Designing an antibody Fv against coenzyme PQQ synthesis protein D

The starting design is an antibody Fv that sits against the helices and adjoining loops of coenzyme PQQ synthesis protein D from Rickettsiella. All structures and outcomes here are computational predictions, not measurements, and real binding may differ.

Target sequence, possibly one domain of the protein: MIQENQFNLDAPIGLASGFRLQWEKSQARYVLLYPEGMITLNTTAAEILKLCDGYRSITTIISALHTQYKHGAILHLTEDTHHFLITALQKGWLTVF

Starting design: VH: DVQLQESGPSLVKPSQTLSLTCSVTGDSITGKIWSWIRKFPGNRLEYMGFVFYNGITYYNPSLKSRISITRDTSKNQYYLDLNSVTTEDTATYYCANSSDYYWGQGTLVTVSA VL: DIVLTQSPATLSVTPGNSVSLSCRASQSVDSFLHWYQQKSHESPRLLIKYASTLESGIPSRFSGSGSGTDFTLSINSVETEDFGMYFCQQEYSFPITFGGGTKLEIK

Co-folded model of the target and the binder:
């Protein structure tokens, strides 16, 4: 309940100021860079964060994930993406516009 | 422990609206997808649709003009309305949390004159 | 709609013997195929998720295999508590669909 009330996920979602998604050639994976360090991302987290472009809402992010990166498991993809976005917003990685 | 309990009438007349309630205990409904699934006589299962956060819904196209799924987060309940029923809508109706695979016990609804 | 065809429709087995149940999809569902058991007057119970992952609390005599269009649920040394209906379900795309079921009954 309270977590949904904190954020309007119908609004566009994007990286918070100071955060940058970067492909790391030496590790062959995406990382999330911020002033105090770096976060190594698994494939799913990277896919979601690539779609957090400041123009997509949660619904559009989920549709794009299903079309561009993953097919199937649509119910679980929907819930997992929602959980990830709320967690990332709470950690200050993302913001709503 | 999460529990789902269907409630509503067991007998509905043709052309009426079938209305069911799913009461959820042990978890909040706000962050998850909540589904309705029905099992016809003869063991055929049909996924009817879901409701999600902020009232987002999906409906099986076979039911789209007749089905409505809503929720009330203050009561931790979600609902099925199926309009203009016929005897072909006689089935056991289940509410379900699809991502955690919890199913309610099911409620038999008979559509008969 | 993706059609899931289960075979056989009924499978009679003596307890202690092993069986395999088939689920065939009309198009690829990758590994997004789940298996459920449903006994009389009970709700469905998840056995296997994602084609081959055994659900917590399910006996190890149950196993799943396959990908794409052809899937198998195997039960080693069937026990009397295993009799009932078995359904496959795909979560690859909407609408979510179920197979017609296999009834496992005592021979």
């Amino acid at each position: 309940m309270i977590q949904e009330n904190q954020f309007n996920l119908d609004a566009p979602i994007g990286l918070a100021s100071g955060f940058r998604l970067q492909w790391e050639k030496s590790q062959a994976r995406y990382v999330l860079l911020y002033p105090e360090g770096m976060i190594t991302l698994n494939t799913t987290a990277a896919e979601i964060l690539k779609l957090c472009d400041g123009y997509r809402s949660i619904t559009t992010i989920i549709s794009a994930l299903h079309t561009q990166y993953k097919h199937g498991a649509i119910l679980h993809l929907t819930e997992d993406t929602h959980h990830f976005l709320i967690t990332a917003l709470q950690k200050g990685w993302l913001t709503v516009f | 422990d999460v529990q789902l309990q269907e409630s509503g009438p067991s007998l509905v007349k043709p052309s009426q609206t079938l209305s069911l309630t799913c009461s959820v205990t042990g978890d909040s409904i706000t962050g998850k997808i909540w589904s309705w699934i029905r099992k016809f006589p003869g063991n055929r299962l049909e996924y009817m649709g879901f409701v999600f956060y902020n009232g987002i819904t999906y409906y099986n196209p076979s039911l789209k003009s007749r089905i409505s799924i809503t929720r009330d987060t203050s009561k931790n309940q979600y609902y099925l309305d199926l309009n203009s029923v016929t005897t072909e809508d006689t089935a056991t109706y289940y509410c379900a949390n699809s991502s955690d695979y919890y199913w309610g016990q099911g409620t038999l609804v008979t559509v008969s004159a | 709609d993706i059609v899931l065809t289960q075979s056989p429709a009924t499978l009679s087995v003596t307890p202690g013997n092993s069986v395999s149940l088939s689920c065939r999809a009309s198009q690829s569902v990758d590994s997004f195929l789940h298996w459920y058991q449903q006994k009389s007057h009970e709700s469905p119970r998840l056995l296997i998720k994602y084609a081959s992952t055994l659900e917590s609390g399910i006996p190890s005599r149950f196993s799943g295999s396959g990908s794409g269009t052809d899937f198998t649920l195997s039960i080693n040394s069937v026990e009397t508590e295993d009799f009932g209906m078995y359904f496959c379900q795909q979560e690859y795309s909407f609408p979510i669909t179920f197979g017609g079921g296999t009834k496992l009954e005592i021979k």

Numbering is sequential along each chain. Heavy-chain I33, F50 and F52 cover a helical face formed by target L75, T78, E79 and H82, while heavy-chain Y53 and N54 reach target D10. Light-chain CDR-L3 follows the target from H66 to H76, with its E91 hydrogen-bonding to the backbone. Each candidate is made from the best design so far, the incumbent, and compared with it.

1. What does heavy-chain S28P/Y101W do? Result: It ranks about the same, and the starting design stays. Position 28 has no steady target contact with either residue. Heavy-chain Y101 packs against and hydrogen-bonds to target H76, whereas tryptophan only grazes it, suggesting that this contact matters little.

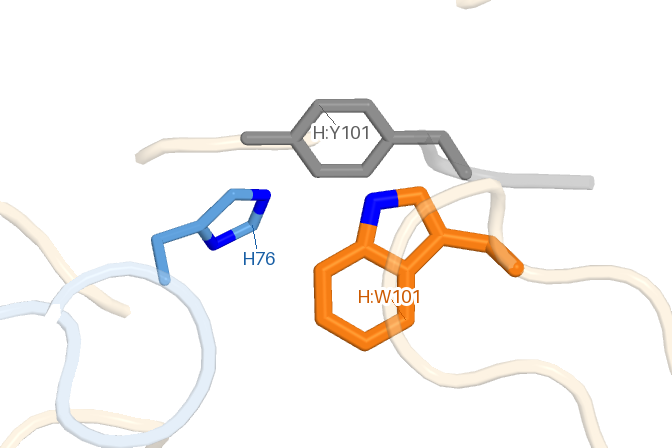
Heavy-chain Y101W beside target H76, with the old side chain gray, the new one orange and target residues blue. Each close-up shows one of several predicted models, with close polar atoms joined by dashes; the discussion ignores those that don't recur across predictions.

2. How does light-chain Y50N/E91Y fare? Result: It ranks worse and is dropped. The model cannot place this candidate with confidence. Light-chain Y50 only brushes the target, but E91 makes hydrogen bonds along target A73 to H76. A bulky ring may not fit there, though neither mutation is tested alone.

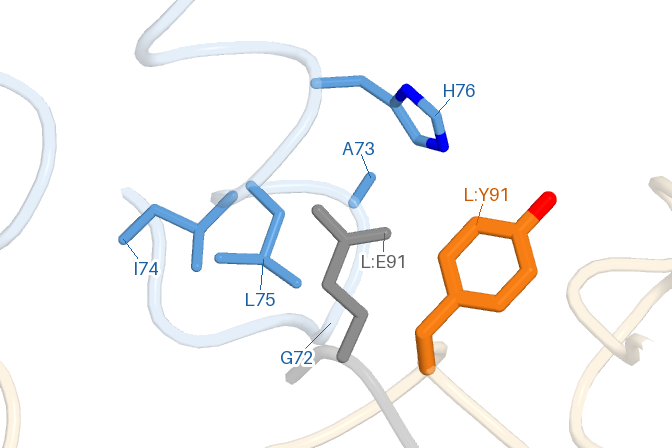
Light-chain E91Y with target G72, A73, I74, L75 and H76.

3. What follows from heavy-chain Y53Q/G55R, in CDR-H2? Result: Predicted binding is stronger, and this becomes the incumbent. Glutamine gives up tyrosine's contacts with target E4, L9, D10 and I58 but keeps H82. Arginine forms a salt bridge with D10, where glycine had no steady contact. Between them, heavy-chain N54 gains contacts with target L9 and H82. The charge pairing, the slimmer residue at 53, or both may help.

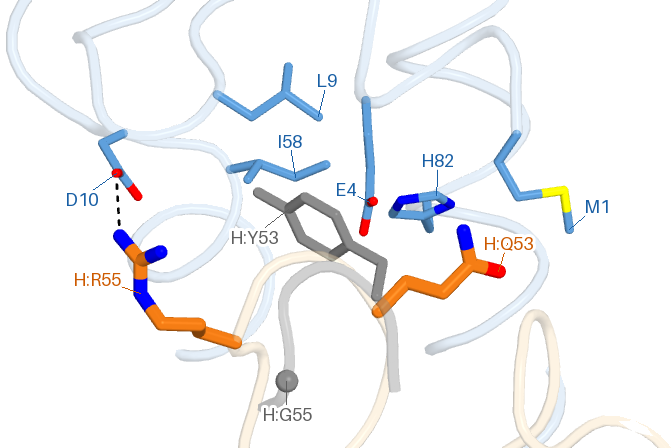
Heavy-chain Y53Q/G55R with target M1, E4, L9, D10, I58 and H82.

4. And heavy-chain Q53Y/R55A? Result: The candidate comes out behind in the prediction and is set aside. Tyrosine rests on target E4 and L9 instead of H82, and alanine loses the salt bridge, merely skimming T59. Heavy-chain N54 also loses its hold on target L9 and H82, so the ring may be displacing its neighbor.

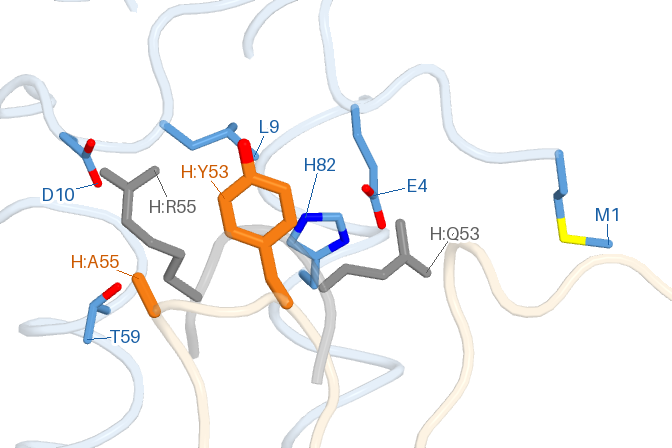
Heavy-chain Q53Y/R55A with target M1, E4, L9, D10, T59 and H82.

5. How does heavy-chain I33W/I56L compare? Result: It ranks far worse and is discarded. No reliable pose emerges. In the incumbent, heavy-chain I33 lies against target L75, T78 and E79, and I56 against target I58, I62 and H82. Tryptophan may be too large for the first site, or leucine the wrong shape for the second.

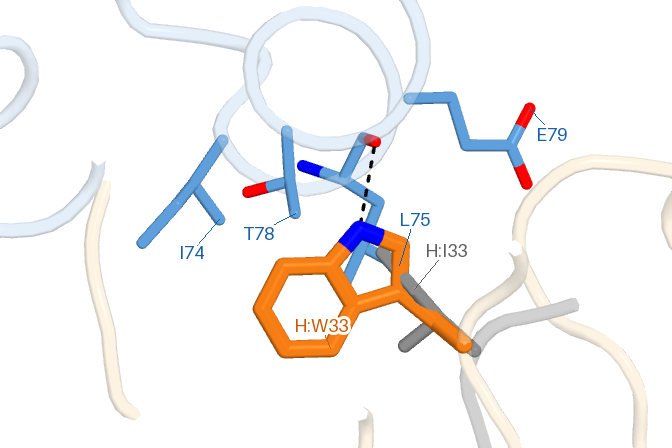
Heavy-chain I33W with target I74, L75, T78 and E79.

6. What comes of light-chain Y92R/F94L, in CDR-L3? Result: The pair is predicted to improve binding and is carried forward. Tyrosine lay against target H71; arginine instead runs along K70 and hydrogen-bonds to its backbone. Leucine keeps phenylalanine's contacts with target H66 and I74 but leaves L75. Flexible side chains may follow this loop better than rings, though the credit cannot be divided.

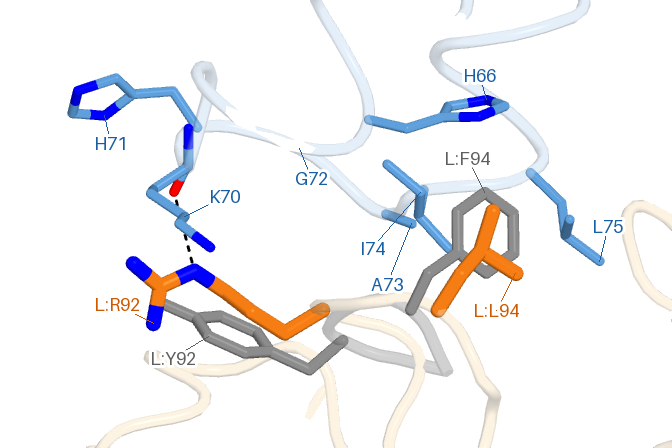
Light-chain Y92R/F94L with target H66 and the stretch from K70 to L75.

7. What about heavy-chain R55L with light-chain Y50K? Result: Predicted binding is about unchanged, so the incumbent stays. Leucine trades the salt bridge to target D10 for packing against L9 and a backbone hydrogen bond to T59. Lysine loses tyrosine's faint contact with target A73 and H76. The salt bridge appears replaceable, perhaps because nonpolar contact compensates.

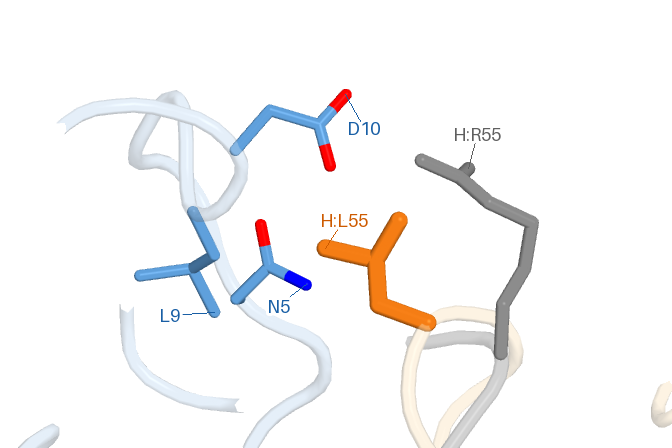
Heavy-chain R55L with target N5, L9 and D10.

8. What does light-chain F32V do on its own? Result: It ranks better and becomes the incumbent. Both residues pack against target G72 and A73, so the contacts do not explain the gain. A compact side chain in CDR-L1 may simply sit more easily against this turn.

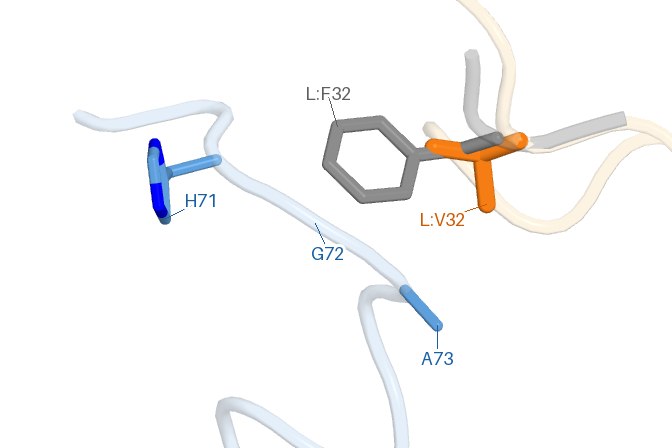
Light-chain F32V with target H71, G72 and A73.

9. How does light-chain E91Y/I96S fare? Result: Predicted binding is far weaker, and the pair is dropped. The docking becomes uncertain. In the incumbent, light-chain E91 meets target A73 and the I74 backbone, while I96 packs against target L75. Both candidates with tyrosine at 91 lack a dependable pose, which points to crowding, although serine also removes nonpolar bulk.

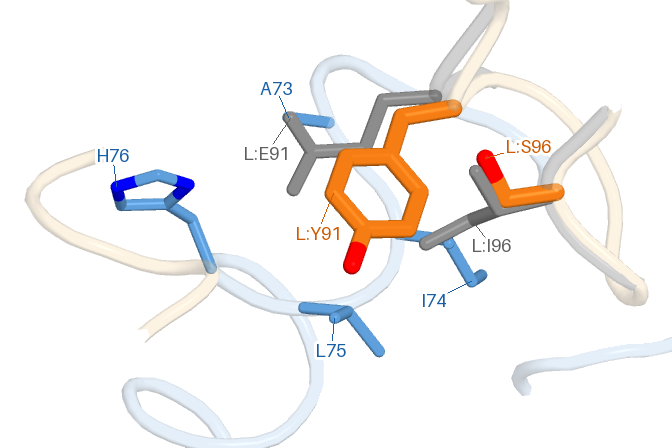
Light-chain E91Y/I96S laid onto the earlier design's pose, with target A73, I74, L75 and H76.

10. What happens with heavy-chain Y101T and light-chain I96P? Result: The candidate ranks worse and is not kept. Threonine loses the packing against target H76, and proline that against L75. Heavy-chain I56 also slips off target I58. Since weakening the H76 contact made little difference in candidate 1, uncovering L75 is the likelier cost.

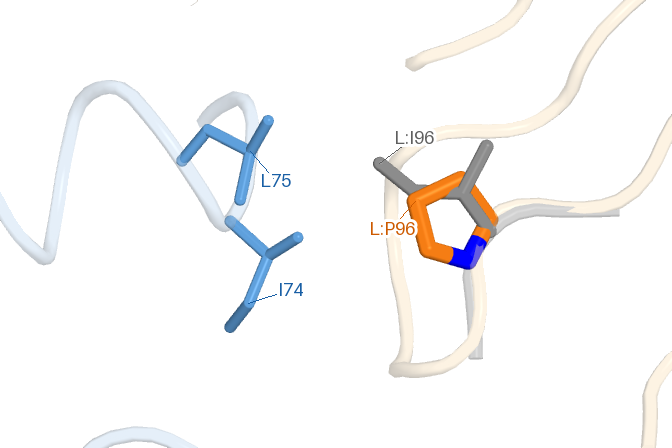
Light-chain I96P with target I74 and L75.

11. And heavy-chain G31L/Y101G? Result: It comes out ahead in the prediction and takes over as incumbent. Leucine only grazes target M1 and E79, where glycine grazed E79. Position 101 stops packing against target H76, and heavy-chain S99 loses its hydrogen bond to target E79. These contacts do not account for the gain, but the ring at 101 seems dispensable.

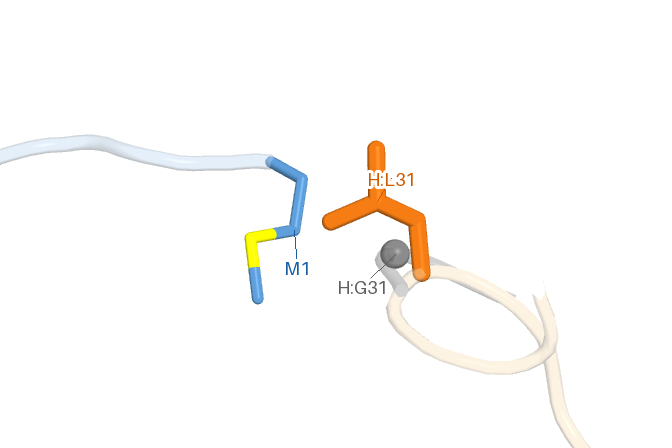
Heavy-chain G31L with target M1.

12. What does heavy-chain Q53Y with light-chain R92Y do? Result: It is predicted to bind far worse, and the incumbent stands. Heavy-chain Y53 contacts target L9 rather than H82, and its neighbor N54 again loses both partners. Light-chain Y92 shifts from target K70 to H71 and G72. New heavy-chain hydrogen bonds to target E79 do not rescue the candidate, suggesting that one or both rings sit poorly.

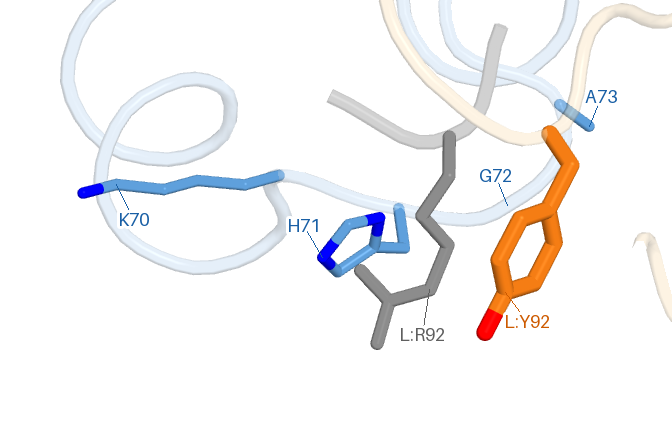
Light-chain R92Y with target K70, H71, G72 and A73.

13. How does heavy-chain D100I, in CDR-H3, compare? Result: It ranks level with the incumbent and is not adopted. Aspartate has no steady contact, whereas isoleucine reaches target L75. Light-chain E91 gains a hydrogen bond to that residue's backbone, but heavy-chain S99 leaves target H76. Extra packing may add little where L75 is already well covered.

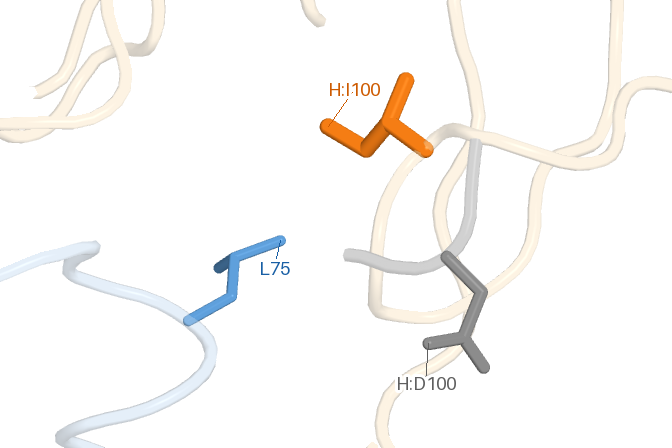
Heavy-chain D100I with target L75, the old binder laid onto the new pose.

14. What follows from heavy-chain T30N/N54G? Result: The prediction hardly moves, and the incumbent remains. Position 30 has no steady contact either way. Glycine gives up asparagine's packing against target L9 and its hydrogen bond to H82. Losing those contacts is therefore unlikely, by itself, to explain the setbacks with tyrosine at 53.

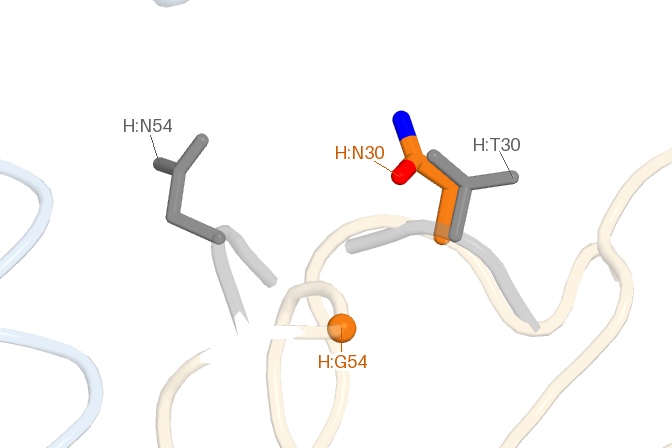
Heavy-chain T30N/N54G, the old binder laid onto the new pose, with no target residue near enough to draw.

15. What about heavy-chain I56T with light-chain E91Q? Result: The pair is predicted to impair binding sharply and is discarded. Threonine leaves target I58 and I62, only brushing H82. Glutamine keeps the backbone hydrogen bond to target I74 but loses the packing against A73 and L75. Both sites lose nonpolar contact, and new hydrogen bonds to target H76 apparently cannot compensate.

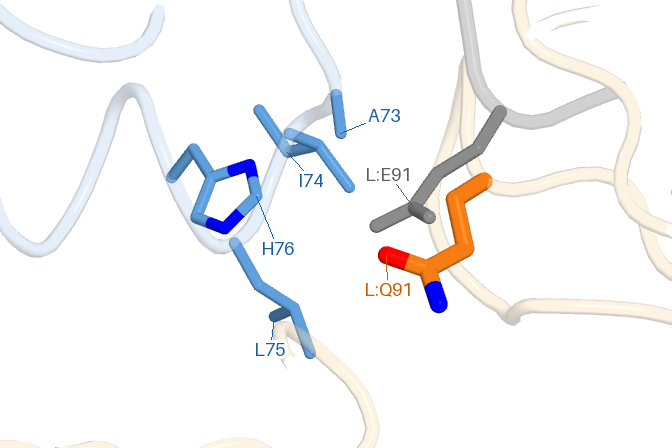
Light-chain E91Q with target A73, I74, L75 and H76.

16. How does heavy-chain I56S fare alone? Result: It ranks far worse and is dropped. Serine hydrogen-bonds to target H82 but abandons I58 and I62. Light-chain L94 and heavy-chain N54 lose contacts too, while hydrogen bonds form to target H66 and H76. This single mutation shows that position 56 matters, most likely because the target's isoleucines need a hydrophobic partner.

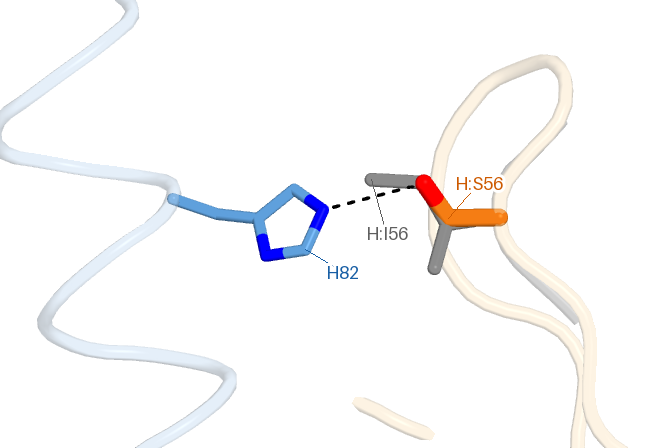
Heavy-chain I56S with target H82, the old binder laid onto the new pose.

17. What comes of heavy-chain S99A with light-chain R92Y? Result: Predicted binding is weaker, so neither is kept. Alanine still packs against target H76, and tyrosine against K70. Heavy-chain N54 loses its contacts, while the light chain gains hydrogen bonds around target H76. The contacts offer no clear cause, but both returns to tyrosine at 92 accompany a decline.

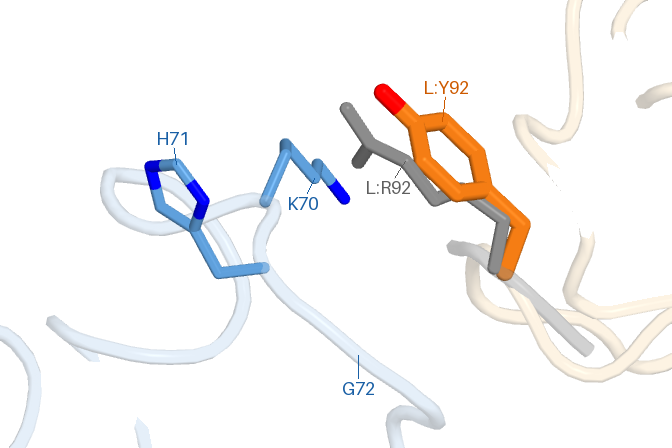
Light-chain R92Y with target K70, H71 and G72.

18. What does heavy-chain F52T with light-chain S93Y do? Result: It falls far behind in the prediction and is set aside. The model finds no trustworthy placement. Heavy-chain F52 spans target T78, E79 and H82, a surface threonine is probably too small to cover. Light-chain S93 only skims target K70 and I74, so a ring there could also crowd the loop.

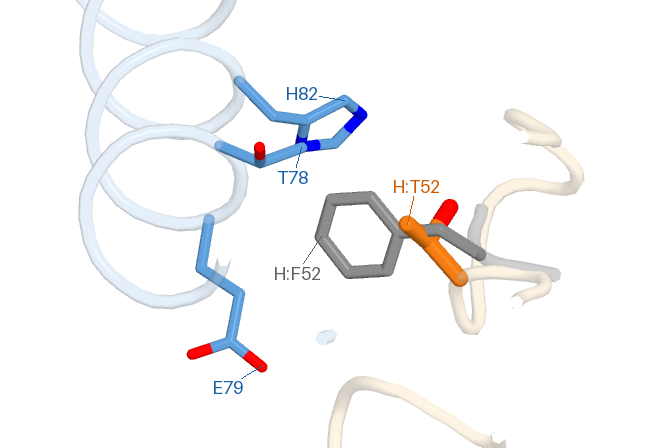
Heavy-chain F52T laid onto the earlier design's pose, with target T78, E79 and H82.

The best design overall is candidate 11, which ranks far better than the start and has a confidently predicted interface. It carries heavy-chain G31L/Y53Q/G55R/Y101G and light-chain F32V/Y92R/F94L.

Final design: VH: DVQLQESGPSLVKPSQTLSLTCSVTGDSITLKIWSWIRKFPGNRLEYMGFVFQNRITYYNPSLKSRISITRDTSKNQYYLDLNSVTTEDTATYYCANSSDGYWGQGTLVTVSA VL: DIVLTQSPATLSVTPGNSVSLSCRASQSVDSVLHWYQQKSHESPRLLIKYASTLESGIPSRFSGSGSGTDFTLSINSVETEDFGMYFCQQERSLPITFGGGTKLEIK

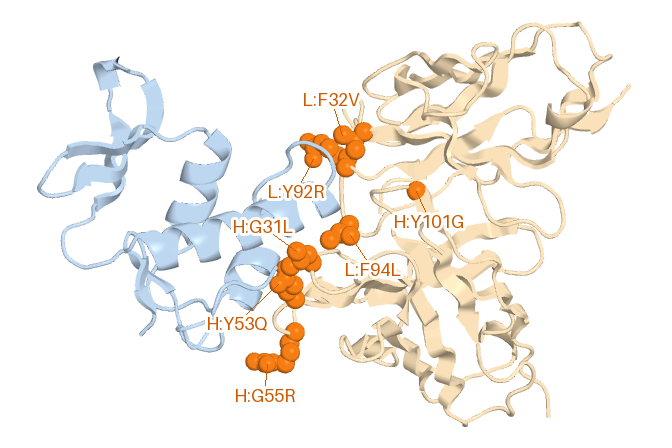
The final complex, with the target pale blue, the binder pale orange and side chains that differ from the start as orange spheres.

Against this target, the predictions favor well-fitted nonpolar contact. The clearest case is heavy-chain I56 on target I58 and I62. They also favor keeping heavy-chain I33 and F52 on the helix from L75 to H82, light-chain I96 on L75, and light-chain E91 along A73 to L75, although that evidence comes from paired mutations.

Along the target's loop from K70 to A73, they favor compact valine at light-chain 32 and long, polar arginine at 92, with leucine at 94 beside H66 and I74. On the heavy chain, glutamine suits 53, and 55 can offer either arginine to target D10 or leucine to L9. Heavy-chain 54, 100 and 101 appear tolerant.

The predictions argue against small polar residues at heavy-chain 56 and, less directly, against aromatic rings at heavy-chain 33 and 53 or light-chain 91 and 92. Extra hydrogen bonds do not appear to make up for lost hydrophobic packing.